Researcher: The target is a PCI domain-containing protein from Bacillales.

Target sequence: MEKELLYQRVQSMIISSAKKPKYSALSTVKIADLFGVKPDIIEDMLQELINEGRLRKDKLTEAPNYEVYSLP

Starting antibody Fv: VH: EVQLVESGGGLVQPGGSLRLSCAASGFTIRDYKMHWVRQAPGKGLEWVAYIYPSRGWIYYADSVKGRFTISADTSKNTAYLQMNSLRAEDTAVYYCARVEVKKIGGFYYYSGMDYWGQGTLVTVSS VL: DIQMTQSPSSLSASVGDRVTITCRASQSVNNYLAWYQQKPGKAPKLLIYSASTLHSGVPSRFSGSRSGTDFTLTISSLQPEDFATYYCQQGYYGRDTFGQGTKVEIK

Structure prediction before any mutation:
Amino acid sequence: MEKELLYQRVQSMIISSAKKPKYSALSTVKIADLFGVKPDIIEDMLQELINEGRLRKDKLTEAPNYEVYSLP
Amino acid sequence: EVQLVESGGGLVQPGGSLRLSCAASGFTIRDYKMHWVRQAPGKGLEWVAYIYPSRGWIYYADSVKGRFTISADTSKNTAYLQMNSLRAEDTAVYYCARVEVKKIGGFYYYSGMDYWGQGTLVTVSS
Amino acid sequence: DIQMTQSPSSLSASVGDRVTITCRASQSVNNYLAWYQQKPGKAPKLLIYSASTLHSGVPSRFSGSRSGTDFTLTISSLQPEDFATYYCQQGYYGRDTFGQGTKVEIK
């Protein structure tokens, strides 16, 4: 279950964050390399997790305005 | 009309370098995955590398990683393949091809390599 | 590493024959599978993408199908212009992979 392994990895990265509230910027290229798939596949799995209410995606309000992921 | 034109092929000694160009017209390469695919004489197709300039995604085949560098200059609408430390097994016709990056319902869709250039021959020989 | 295994490596057929070429992926590639036709001295041409979608301008005698990791290209009634080499290609994993090719020759 690649999507569940991805969720577990992303969840771990968020939980380990020192930020308040907790979030993580993701390198979809690095994650894609780890999983052996194209970054498109990682982005599609992340979008599925967002649609299922398991992840939240936001854009930071401070420059450089990175997109970040958090737990609902 | 979509067109891809490769150039920069030629004869080179082992250990030498060449830079291939893929000039595109009829579309903007920024929005496409641009691929290099090679074919050794009498052999099948071998994927080499791709770049997606819009996102900065770059991938290489293991056989060329560390020796070849793919790049794009979107202002010239041209992709490049810098080939260093060339070996005899790099001898091939090098094609460039594009893949449309398309989302349907927020998800990516695989479109295949819909346009190819006519290729440029690279010969690596003593 | 994912491997794409085509069979047969070559075949001989007559005009009007139904021709079937198979491609097996060593791992799931979902529907990220394309088929190409190549004639000698020419660049490949896209026939089928997303496993079963016919590319614009390709005759309807060509079709593609998927069963798990097995993919099939079918030519329902072979024409003289269809004698060529056919390649499958996966675009799911980080490194694209072509099958070794299937040459279709005149019987």

Modeller: Every structure and outcome here comes from a computed prediction of the interface, and none from a laboratory measurement.

Researcher: The first candidate is L:R95T in CDR-L3, numbering sequentially along each chain, with H: for heavy, L: for light and no prefix for the target. The arginine has no steady contact with the target. What happens?

Modeller: The edit is predicted to be advantageous, and this candidate becomes the current lead. Threonine only grazes K38, so contacts explain little. Removing a positive charge near that target lysine may help.

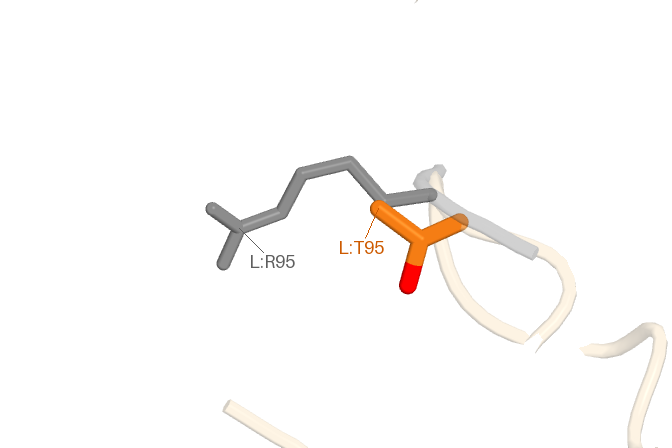
Close-up of L:R95T, with the old side chain gray and the new one orange; target residues, blue in these close-ups, are too distant to be drawn here. In every panel, a dashed line is a polar contact in that particular model; the text counts only contacts that most of the models share.

Researcher: What about H:F107Y/L:Y92D/L:Y93G? H:F107, in CDR-H3, lies against D44, Q47 and E48. Both CDR-L3 tyrosines touch V37 and hydrogen-bond to K38 through their backbones, and L:Y92 also meets I41.

Modeller: Together they are predicted to be severely damaging, so the current lead stays. The candidate has no reliable pose from which to read contacts. Stripping two rings from a hydrophobic patch is a plausible cause, but the three edits cannot be separated.

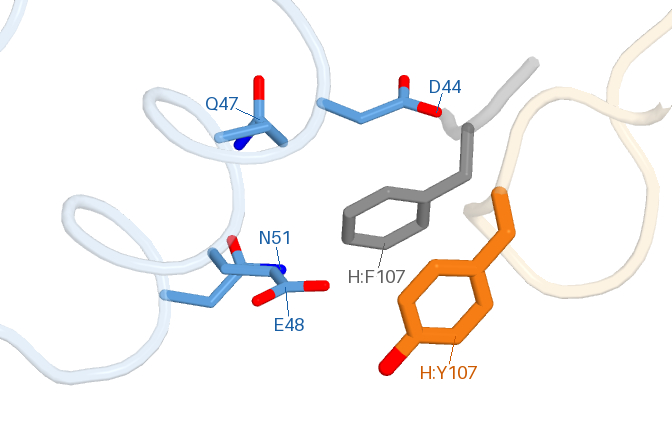
H:F107Y laid onto the earlier design's pose, with target residues D44, Q47, E48 and N51.

Researcher: Take L:Y32K/L:G94L. L:Y32, in CDR-L1, rests on I41, and L:G94 makes a backbone-to-backbone hydrogen bond with G36.

Modeller: This pair is predicted to be advantageous and is carried forward. Lysine still touches I41, while leucine keeps the backbone bond and adds contact with G36 and V37. Covering more of that target loop may help, as may a positive charge facing an acidic target, though neither edit can claim the credit alone.

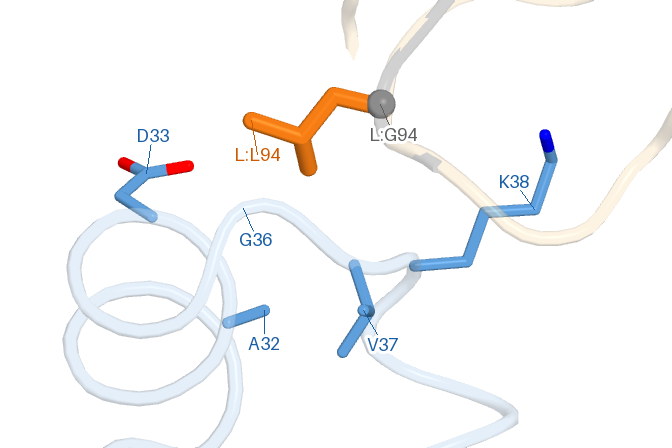
L:G94L beside target residues A32, D33, G36, V37 and K38.

Researcher: And L:L94S, replacing the leucine that now covers G36 and V37?

Modeller: It is predicted to be tolerated, with no real change, so leucine stays. Serine retains the backbone bond and adds a side-chain hydrogen bond to the G36 backbone, which may offset the lost packing. Elsewhere, H:Y59 gains a hydrogen bond to D33 and L:K32 leaves I41.

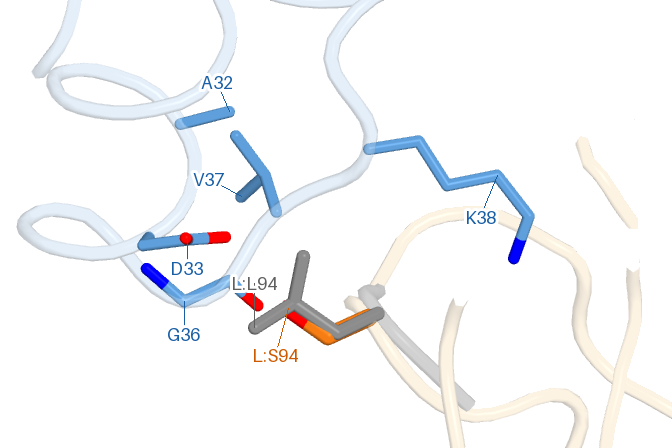
L:L94S with target residues A32, D33, G36, V37 and K38.

Researcher: How does L:Y92G fare? In the current lead, this tyrosine hydrogen-bonds to E2, lies across V37 and I41, and pairs its backbone with that of K38.

Modeller: The edit is predicted to be severely damaging and is dropped. Glycine hardly reaches V37, K38 or I41. The neighbours L:Y93 and L:L94 lose their backbone bonds to K38 and G36, and H:K33 ends up near the like-charged K38. The ring probably anchors CDR-L3, whereas flexible glycine lets the loop slip.

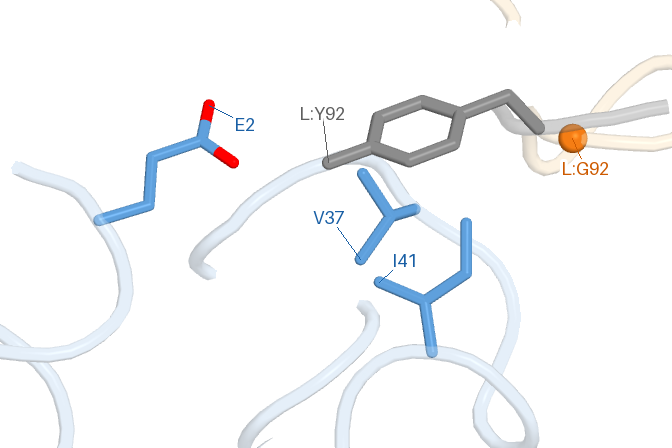
L:Y92G with target residues E2, V37 and I41.

Researcher: Consider L:Y93S/L:L94A. Both existing side chains touch V37, the leucine also touches G36, and their backbones bond to K38 and G36 respectively.

Modeller: That combination is predicted to be damaging, leaving the current lead in place. The backbone bonds survive, but the side-chain packing disappears at both positions. Uncovering V37 from two sides at once may be the cost, and alanine has no hydroxyl to offer in return.

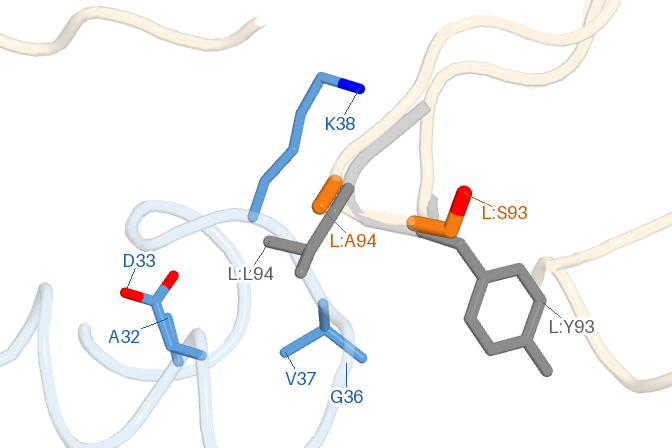
L:Y93S/L:L94A near target residues A32, D33, G36, V37 and K38.

Researcher: What of H:Y59P/H:F107V? H:Y59, in CDR-H2, sits against P39, and H:F107 spans D44, Q47 and E48 on the target helix.

Modeller: These edits are predicted to be severely damaging, and neither is kept. Proline makes no lasting contact, and valine only brushes D44. Both are probably too short to replace the rings, and proline may also distort the binder's backbone. How the harm divides between them is unclear.

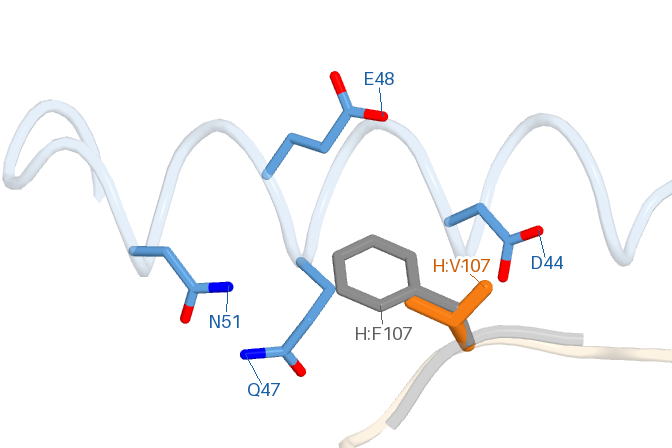
H:F107V facing target residues D44, Q47, E48 and N51.

Researcher: Then there is H:Y108H/L:Y93T. H:Y108 lies along D40, E43 and D44, bonding to E43 by its side chain and to D44 by its backbone. L:Y93 has its V37 contact and backbone bond to K38.

Modeller: The pair is predicted to be tolerated, about level with the current lead, which stands. Histidine covers the same residues and keeps the backbone bond, trading the E43 bond for hydrogen bonds to D44 and the D40 backbone. A ring that donates hydrogen bonds seems to suit this acidic surface. Threonine keeps the K38 bond but loses V37, so a gain and a loss could be cancelling.

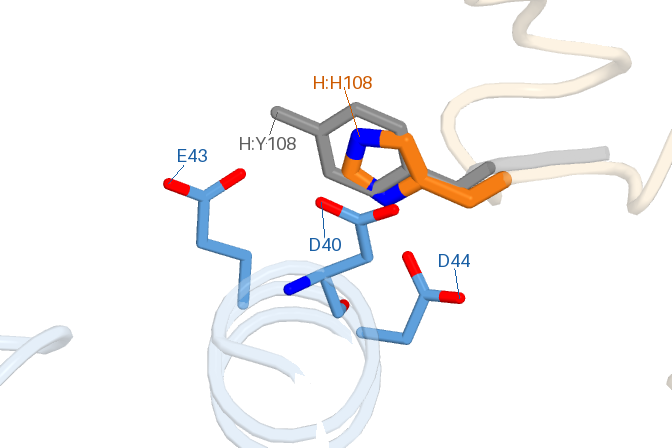
H:Y108H with target residues D40, E43 and D44.

Researcher: Suppose the edit is L:L94F, again replacing the leucine on G36 and V37.

Modeller: Phenylalanine is predicted to be damaging there, and leucine remains. It holds the backbone bond and touches G36 but no longer meets V37. The rigid ring probably fits this loop less well than a branched chain, and it cannot compensate with a hydrogen bond as serine can.

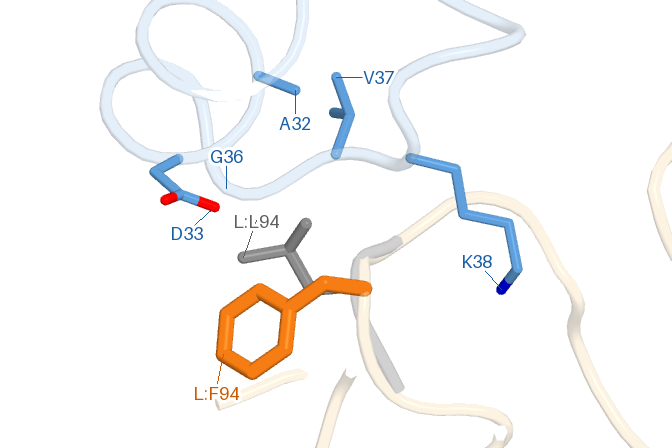
L:L94F beside target residues A32, D33, G36, V37 and K38.

Researcher: What does H:R55Y do? That CDR-H2 arginine forms a salt bridge with E43.

Modeller: It is predicted to be damaging and is not adopted. Tyrosine finds no stable partner, and nearby H:W57 loses its contact with E43 too. The likely reason is that a neutral ring cannot replace a long, positive side chain reaching to the glutamate.

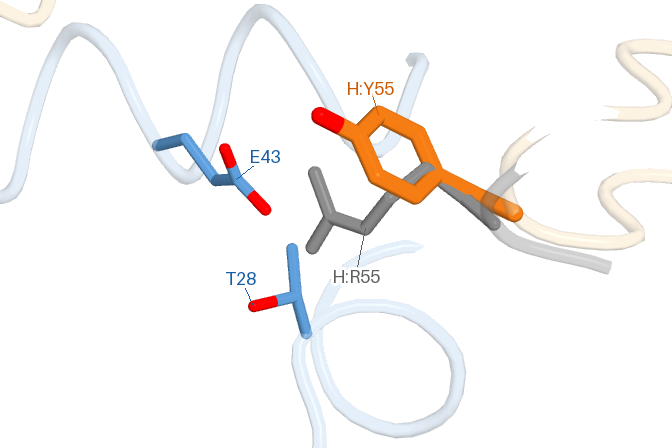
H:R55Y with target residues T28 and E43.

Researcher: Now H:Y59V/L:Y92R/L:L94S. H:Y59 touches P39; L:Y92 touches V37 and I41 and bonds to E2 and K38; L:L94 covers G36 and V37.

Modeller: The three together are predicted to be severely damaging, so the current lead holds. Arginine forms a salt bridge with E2 and keeps I41 and the K38 backbone bond, but gives up V37. Valine loses P39, and serine keeps only its backbone bond to G36. H:W57 gains V29, while L:K32 loses I41. Since serine alone is tolerated, suspicion falls on the two lost tyrosines, whose packing the new salt bridge apparently cannot make up for.

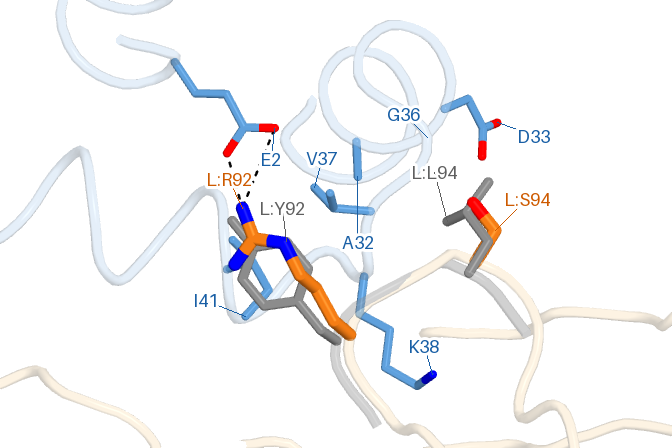
L:Y92R/L:L94S with target residues E2, G36, V37, K38 and I41 among those drawn.

Researcher: How about H:Y50Q, where the CDR-H2 tyrosine leans on K38?

Modeller: This one is predicted to be tolerated, making no clear difference, and is not carried forward. Glutamine scarcely meets K38, and L:G91 loses its backbone bond to that lysine. Those contacts appear dispensable, perhaps because the rest of CDR-L3 still holds K38.

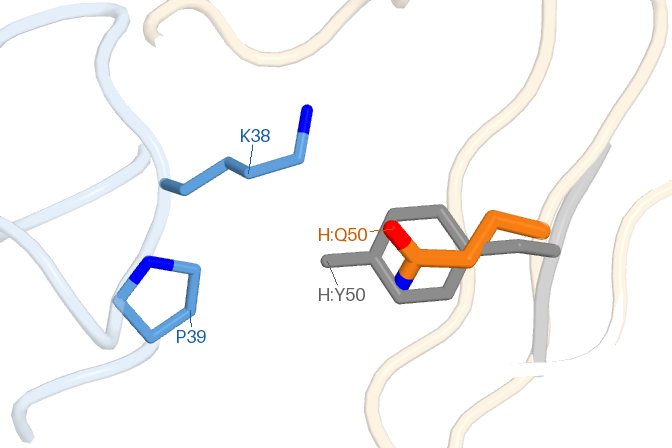
H:Y50Q with target residues K38 and P39.

Researcher: And H:R55K/H:Y59F/L:L94F? The existing residues provide, in order, the E43 salt bridge, the P39 contact and the cover over G36 and V37.

Modeller: The set is predicted to be damaging and is discarded. Lysine preserves the salt bridge and H:F59 stays on P39, but L:F94 again misses V37. That edit is damaging by itself, so it could account for the result without either heavy-chain edit being at fault.

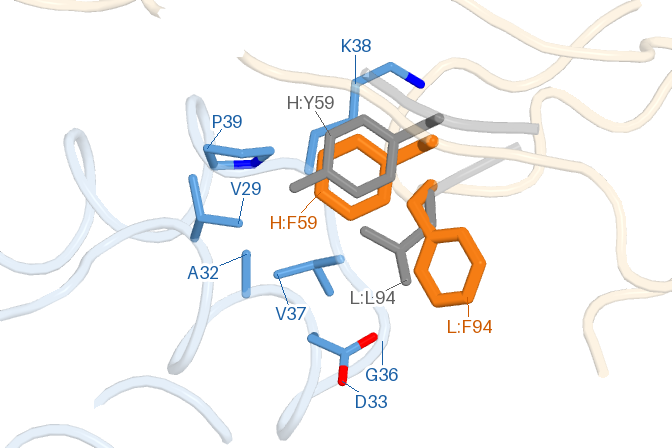
H:Y59F/L:L94F with target residues D33, G36, V37 and P39 among those drawn.

Researcher: What about H:Y110I/L:G91S/L:Y93F? H:Y110, in CDR-H3, has no consistent target contact. L:G91 and L:Y93 bond to K38 through their backbones, and the latter touches V37.

Modeller: This candidate is predicted to be advantageous and takes over as the current lead. Isoleucine settles against D40, serine and phenylalanine keep the K38 bonds, and the ring still meets V37, suggesting its hydroxyl is unnecessary. The D40 contact is the visible gain, but serine might also steady the loop, and no edit is isolated.

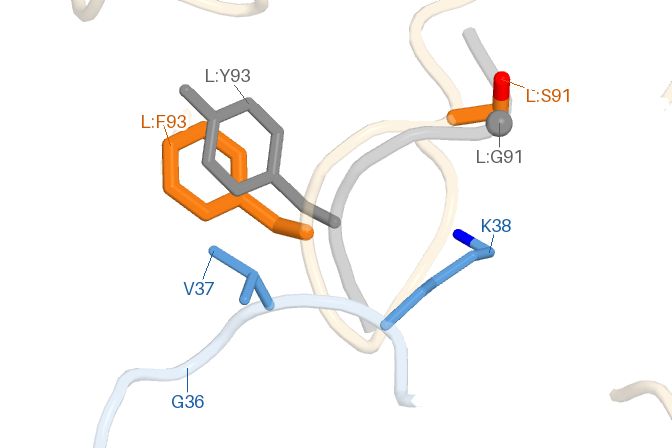
L:G91S/L:Y93F with target residues G36, V37 and K38.

Researcher: Take H:I110V, shortening the side chain that rests on D40.

Modeller: Valine is predicted to be tolerated, with essentially the same result, so isoleucine is retained. It only skims D40, which suggests that close packing there is not by itself the source of the previous gain.

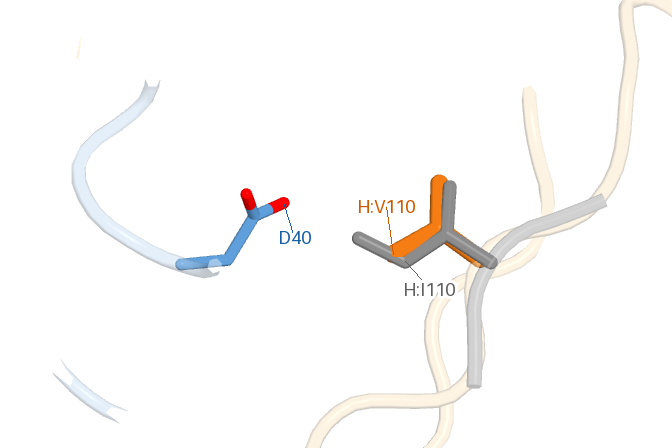
H:I110V beside target residue D40.

Researcher: Which design is best overall?

Modeller: The one carrying H:Y110I/L:Y32K/L:G91S/L:Y93F/L:G94L/L:R95T. It is predicted to be far better than the start, with a confidently modelled interface.

Its sequence: VH: EVQLVESGGGLVQPGGSLRLSCAASGFTIRDYKMHWVRQAPGKGLEWVAYIYPSRGWIYYADSVKGRFTISADTSKNTAYLQMNSLRAEDTAVYYCARVEVKKIGGFYYISGMDYWGQGTLVTVSS VL: DIQMTQSPSSLSASVGDRVTITCRASQSVNNKLAWYQQKPGKAPKLLIYSASTLHSGVPSRFSGSRSGTDFTLTISSLQPEDFATYYCQQSYFLTDTFGQGTKVEIK

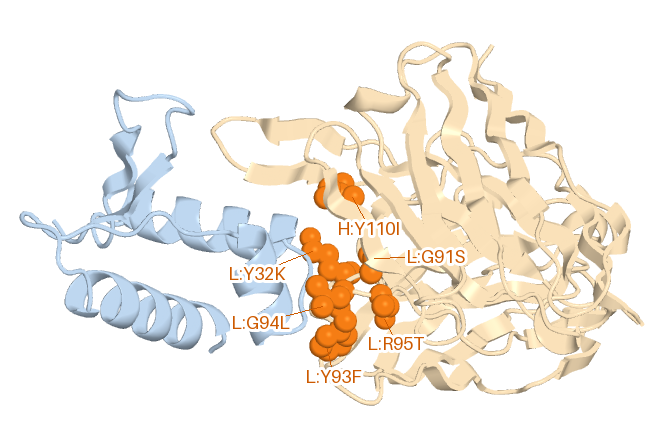
The whole final complex, with the target pale blue, the binder pale orange and side chains that differ from the start as orange spheres.

Researcher: So what does this target want from a binder?

Modeller: At the target's G36 to K38 loop, the predictions favor a CDR-L3 that makes backbone hydrogen bonds and covers V37. L:Y92 is the clearest anchor, lying across V37 and I41. Beside it they favor phenylalanine or tyrosine at L:93, leucine or serine at L:94, threonine over arginine at L:95, and L:D96 paired with K38.

On the acidic helix, they favor positive side chains: H:R55 and H:K103 meet E43, and H:K33 meets D40. Rings supply the packing, with H:W57 and H:Y59 at P39, H:F107 across D44, Q47 and E48, and tyrosine or possibly histidine at H:108. H:50 and H:110 allow some latitude.

They disfavor glycine at L:92, phenylalanine at L:94 and tyrosine in place of the charge at H:55. On the evidence of combined edits only, they also argue against shrinking H:59 and H:107, or L:93 and L:94 together.